A surface crowded with both acidic and basic side chains poses a double problem for a binder. Each charge it covers needs a partner to replace the water lost, and the scattered nonpolar patches need side chains of matching shape. Here that surface belongs to a winged helix-turn-helix transcriptional regulator from Gammaproteobacteria, and the binder is an antibody Fv. All structures and binding effects below are computed, not measured.

Target sequence: MQNTKKTRELLTHAEDVERYLKHLANKTRLRVMGSLLEQELSVTDLLKRIPVTQPVLSQHLALLRDASLVATRRDGQVIYYRIADTRIHRTMSLLTDFFCKSGDG

Starting design: VH: QVQLVQSGAEVKKPGASVKVSCKAFGYTDTFDKLHWVRQAPGQGLEWVGWILLGDGFTRYAQKFQGRVTMTRDTSISTAYMELSRLRSDDTAVYYCARLALGGRPRRGSWGQGTMVTVSS VL: DIQMTQSPSSVSASVGDRVTIACQASQYDIDNLNWYQQRPGKAPQLLIYKASTLQSGVPSRFSGSGSGTDFTLTINSLQPEDFATYYCQQNLFLQTTFGGGTKLEIK

Binder residues are marked HC (heavy chain) or LC (light chain), and unmarked residues are the target's. Numbering is sequential along each chain, following no antibody scheme.

At the start, CDR-H2 lies against the target helix running from Thr86 to Asp97. CDR-H3 meets the loop around Glu38 and Glu40, CDR-L3 touches both regions, and CDR-L1 reaches Arg49. Each variant is compared with the working design, the best found up to that point.

The first variant combines HC G102S with LC F93H, and computed binding stays about level. HC Gly102 makes a backbone hydrogen bond with Glu40, which the serine only brushes. LC Phe93 rests on Thr96 and Cys100, whereas the histidine just grazes Glu38. These losses do not explain the unchanged result, and neither edit is kept.

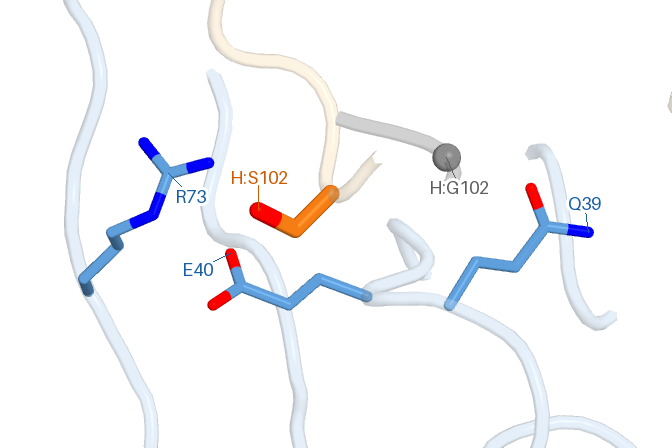
HC G102S near Gln39, Glu40 and Arg73, with the old side chain gray, the new one orange and target residues blue. Here and below, any dashes link polar atoms that lie close in one sampled model; the text counts only contacts that most of the models share.

With HC L99F and HC L101R, both in CDR-H3, computed binding goes up. HC position 99 has no lasting target contact before or after. HC Leu101 leans on Glu38, while the arginine instead forms a backbone-to-backbone hydrogen bond with Glu40, and HC Arg104 loses its salt bridge to that glutamate. A positive side chain plausibly suits this acidic loop, but the phenylalanine could also help by shaping CDR-H3. Both edits enter the working design.

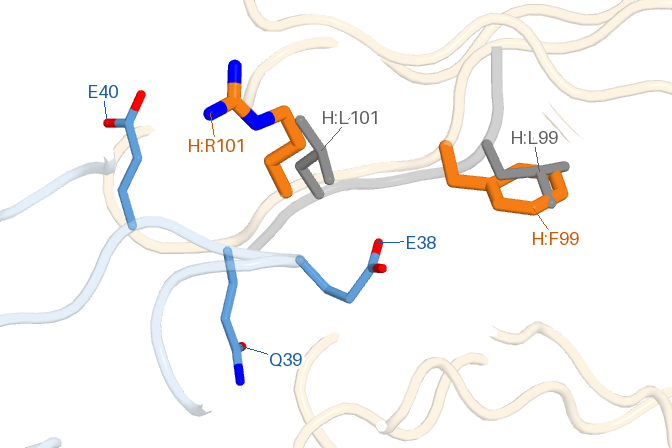
HC L101R and HC L99F, shown with Glu38, Gln39 and Glu40.

Pairing HC K33R with the reversion HC R101L sends computed binding down. In CDR-H1, the arginine reproduces the lysine's salt bridge to Glu38 and hydrogen bond to the Leu37 backbone. The restored leucine sits against Gln39 without the bond to Glu40. That makes the reversion the likelier cause, although HC Asp55 also loses its packing on Thr86. The working design stands.

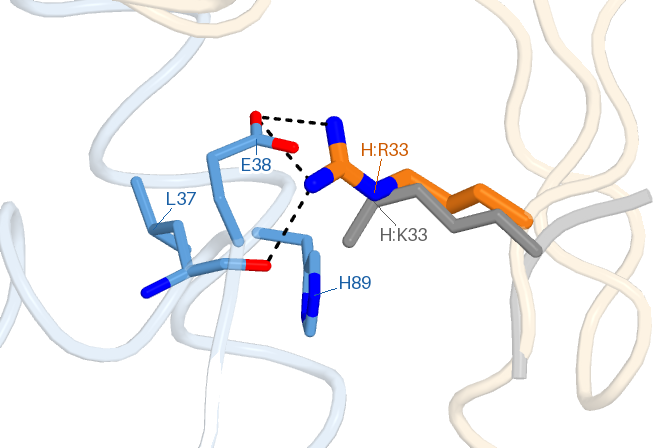
HC K33R beside Leu37, Glu38 and His89.

Next come HC L52K and LC K50T, and computed binding drops sharply. HC Leu52 normally lies against Thr86 and His89, while LC Lys50 only skims Gln39 and Asp45. The variant cannot be placed reliably on the target, so its contacts are unknown. A charge at a packing position may be costly, as may removing a lysine near an aspartate. Both edits are dropped.

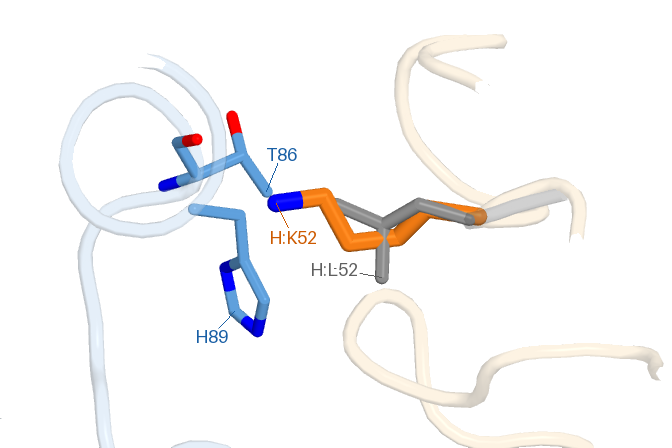
HC L52K, laid onto the earlier design's pose, with Thr86 and His89.

Under HC F31G and HC R101L, computed binding goes down. The ring of HC Phe31 covers Ala84, Asp85 and Thr86, and glycine, having no side chain, keeps none of this. The leucine again gives up the Glu40 backbone bond and scarcely reaches Glu38. Either loss could matter, and the variant is set aside.

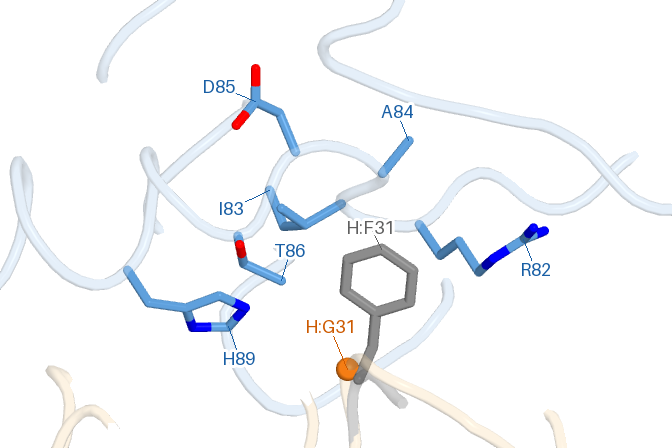
HC F31G with the stretch from Arg82 to Thr86, and His89.

HC L52I together with LC N91P takes computed binding far down, leaving no trustworthy pose. Isoleucine is as nonpolar as leucine but branches nearer the backbone, which may spoil the fit against Thr86 and His89. LC Asn91 lies against Glu38, and a proline there could bend CDR-L3. Neither edit is retained.

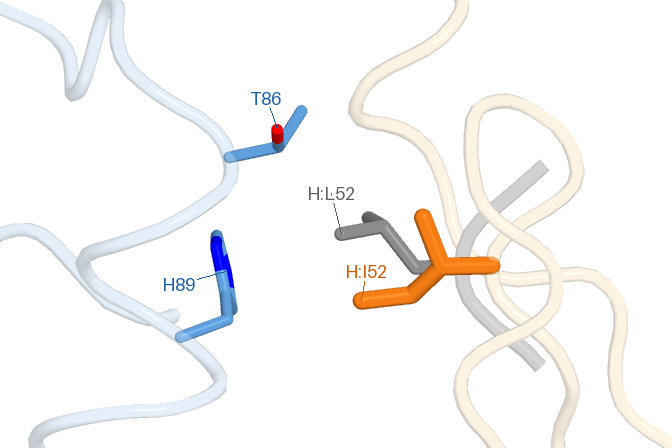
HC L52I next to Thr86 and His89.

For HC L53P with LC L94F, computed binding goes down. HC position 53 makes no steady contact in either form. LC Leu94 touches Leu37 and Ser93, and the phenylalanine keeps these while adding Met92 and Thr96. The contacts therefore do not explain the decline, which might reflect crowding by the ring or strain from proline in CDR-H2. The working design is unchanged.

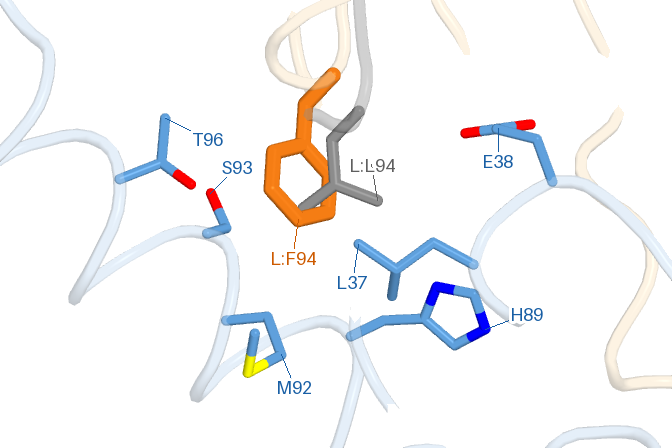
LC L94F among Leu37, Met92, Ser93 and Thr96.

When HC F31Y accompanies HC R59T, computed binding falls steeply. HC Arg59 hydrogen-bonds to Ser93 and pairs with Asp97, a role for which threonine is short and lacks the charge. Tyrosine adds a hydroxyl to the ring that covers Ala84 to Thr86. With no dependable pose, either change remains suspect, and both are discarded.

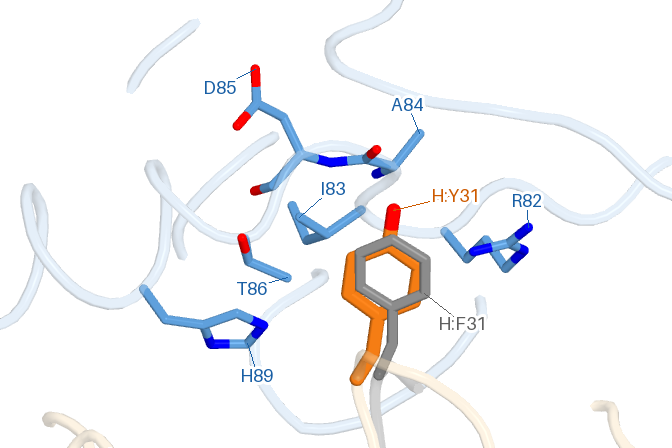
HC F31Y near Ala84, Asp85, Thr86 and their neighbours.

HC F57Y and LC L94N also bring computed binding far down, with no credible placement on the target. HC Phe57 lies across His89, Arg90 and Ser93, and LC Leu94 meets Leu37 and Ser93. Both edits put polar groups at packing positions, where they may shed water without finding a partner. Neither is adopted.

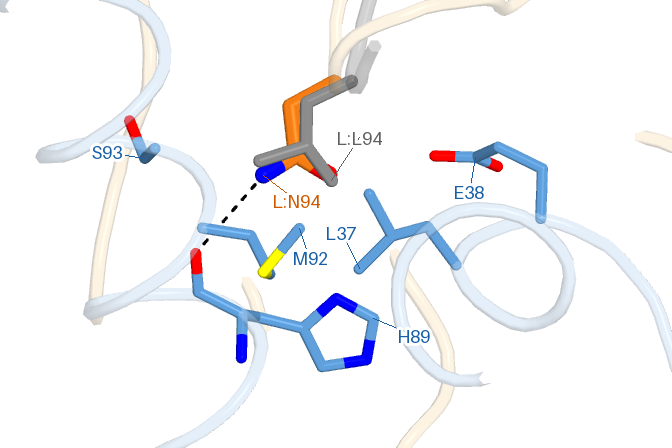
LC L94N with Leu37, Glu38, His89, Met92 and Ser93.

The variant carrying HC R104E and LC N91Y leaves computed binding essentially unchanged. HC Arg104 sits against the like-charged Arg73, but the glutamate settles against Glu40, apparently exchanging one repulsion for another. The tyrosine makes only marginal contact with Glu38, where the asparagine packs. The working design stays as it is.

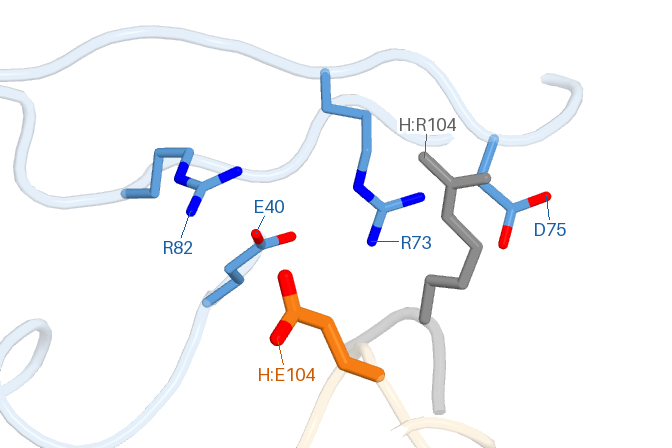
HC R104E amid Glu40, Arg73, Asp75 and Arg82.

HC R101L returns alongside LC D31F, and computed binding goes down heavily. LC Asp31 forms a salt bridge with Arg49 that phenylalanine cannot make, and leucine at HC position 101 has lacked the Glu40 bond in earlier poses. This variant's own pose is uncertain, but losing charges complementary to the target is a plausible cause. It is not kept.

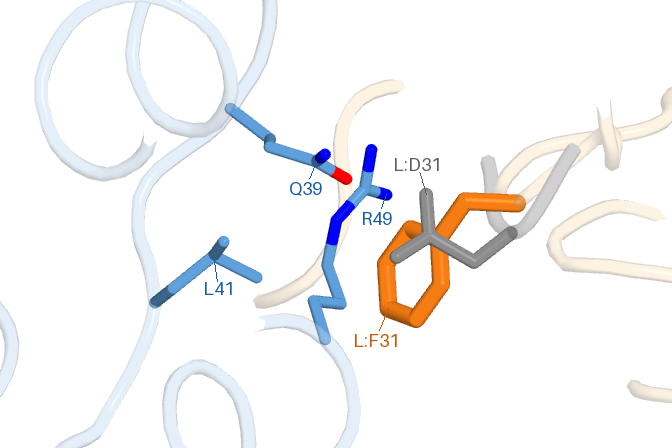
LC D31F near Gln39, Leu41 and Arg49.

Within CDR-H2, HC D55K and HC F57L drive computed binding far down. HC Asp55 hydrogen-bonds to Thr86 and pairs with Arg90, so a lysine would probably turn attraction into repulsion. Leucine also offers the helix less flat surface than phenylalanine. No reliable structure is available to check either idea, and the edits are abandoned.

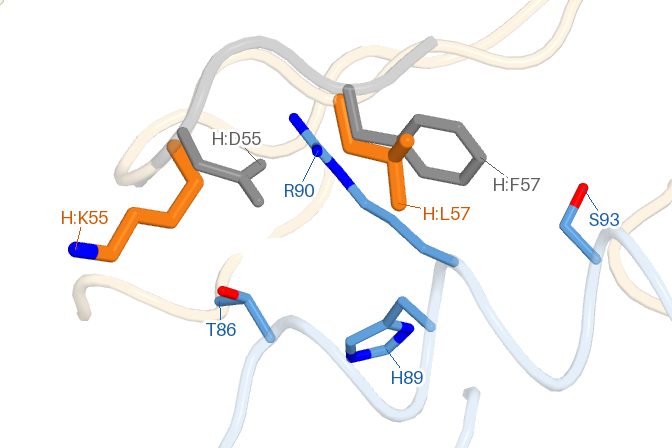
HC F57L and HC D55K with Thr86, His89, Arg90 and Ser93.

With HC R59Y and HC R101Y, computed binding goes down by a wide margin, and the pose is unresolved. Tyrosine cannot replace the salt bridge from HC Arg59 to Asp97, and the other edit removes a positive charge near Glu40. Both acidic sites may prefer arginine, which the working design retains.

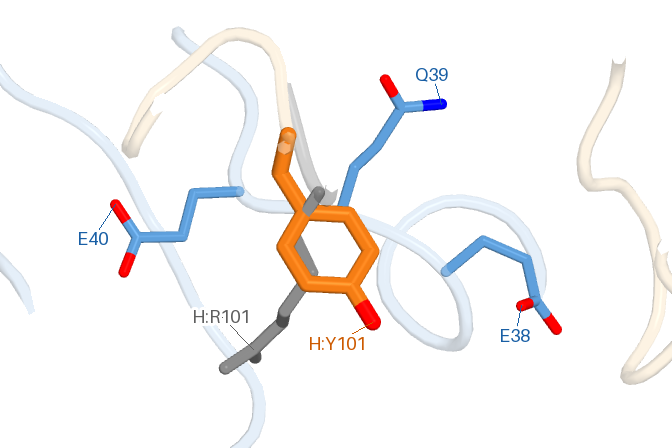
HC R101Y beside Glu38, Gln39 and Glu40.

Combining HC G102Y with LC L94N lowers computed binding greatly, again without a settled pose. HC Gly102 lies at the fringe of Gln39 and Glu40, where a bulky ring may distort CDR-H3. LC L94N has now appeared in two large declines, suggesting that Leu37 needs a nonpolar neighbour, though neither variant isolates it. Both edits are left behind.

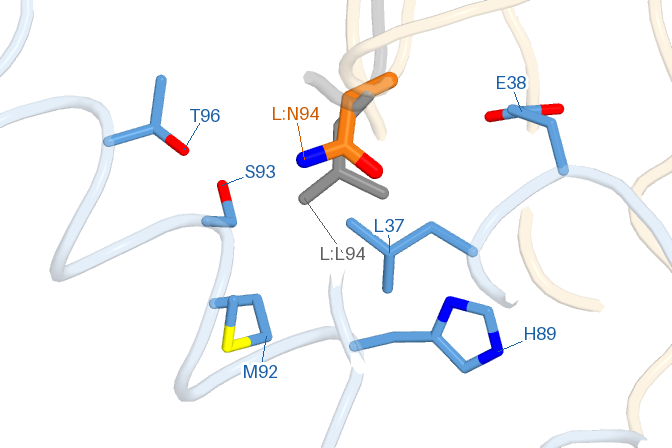
LC L94N shown with Leu37, Met92, Ser93 and Thr96.

HC G103S is paired with LC I30Y, and computed binding goes up strongly. HC Gly103 hardly touches Glu40, Arg73 and Tyr80, whereas the serine rests on Tyr80. LC Ile30 has no stable contact, but the tyrosine lies against Lys48 and Arg49, whose long, positively charged side chains generally suit an aromatic ring.

The neighbours in CDR-L1 engage too. LC Tyr28 hydrogen-bonds to the Lys48 backbone, and LC Asp29 gains a hydrogen bond to Gln39 and a backbone hydrogen bond to Arg49. Better seating of this whole loop may explain the gain, though the serine's share cannot be separated. Both edits join the working design.

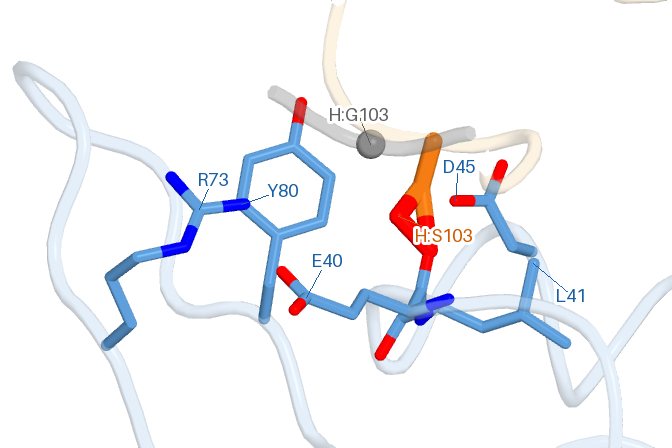
HC G103S with Glu40, Leu41, Asp45, Arg73 and Tyr80.

After HC R104K and LC L94Y, computed binding goes far down. Locally both look attractive: the lysine leaves Arg73 to touch Tyr80 and pair with Asp75, and the tyrosine keeps the leucine's packing on Leu37, Met92 and Ser93 while hydrogen-bonding to His89. However, the backbone bond from LC position 94 to Glu38 disappears, as do the new hydrogen bonds of LC Tyr28 and LC Asp29. The larger ring may shift the light chain, although the lysine could contribute. The variant is rejected.

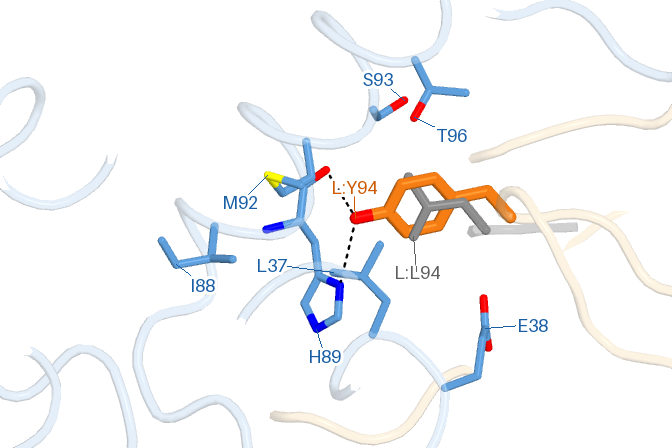
LC L94Y among Leu37, Glu38, His89, Met92 and Ser93.

The best design overall thus carries HC L99F, HC L101R, HC G103S and LC I30Y. Its computed binding is far above that of the start, and its interface is predicted with confidence.

Final design: VH: QVQLVQSGAEVKKPGASVKVSCKAFGYTDTFDKLHWVRQAPGQGLEWVGWILLGDGFTRYAQKFQGRVTMTRDTSISTAYMELSRLRSDDTAVYYCARFARGSRPRRGSWGQGTMVTVSS VL: DIQMTQSPSSVSASVGDRVTIACQASQYDYDNLNWYQQRPGKAPQLLIYKASTLQSGVPSRFSGSGSGTDFTLTINSLQPEDFATYYCQQNLFLQTTFGGGTKLEIK

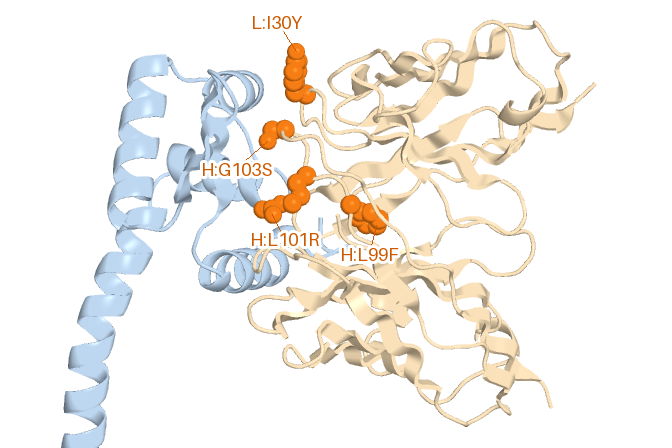
The final complex, with the target pale blue, the binder pale orange and side chains that differ from the start as orange spheres.

Because the edits all come in pairs, preferences at single positions remain inferences. From Ala84 to Ser93, the predictions favor nonpolar packing by HC Phe31, HC Leu52 and HC Phe57, with a medium-sized hydrophobic residue, LC Leu94, against Leu37 and Met92. Around these they favor matched charges: HC Asp55 with Arg90, HC Arg59 with Asp97, HC Lys33 with Glu38, LC Asp31 with Arg49, and HC Arg101 with Glu40, which it holds by both backbone bond and salt bridge in the final model. They also favor an aromatic LC Tyr30 against Lys48 and Arg49, together with a small HC Ser103 against Tyr80.

The predictions argue against removing or reversing those paired charges, putting polar groups at the packing positions, introducing proline into CDR-H2 or CDR-L3, and enlarging LC Leu94 to a ring. They favor an added contact most when the surrounding loops keep their own hold on the target.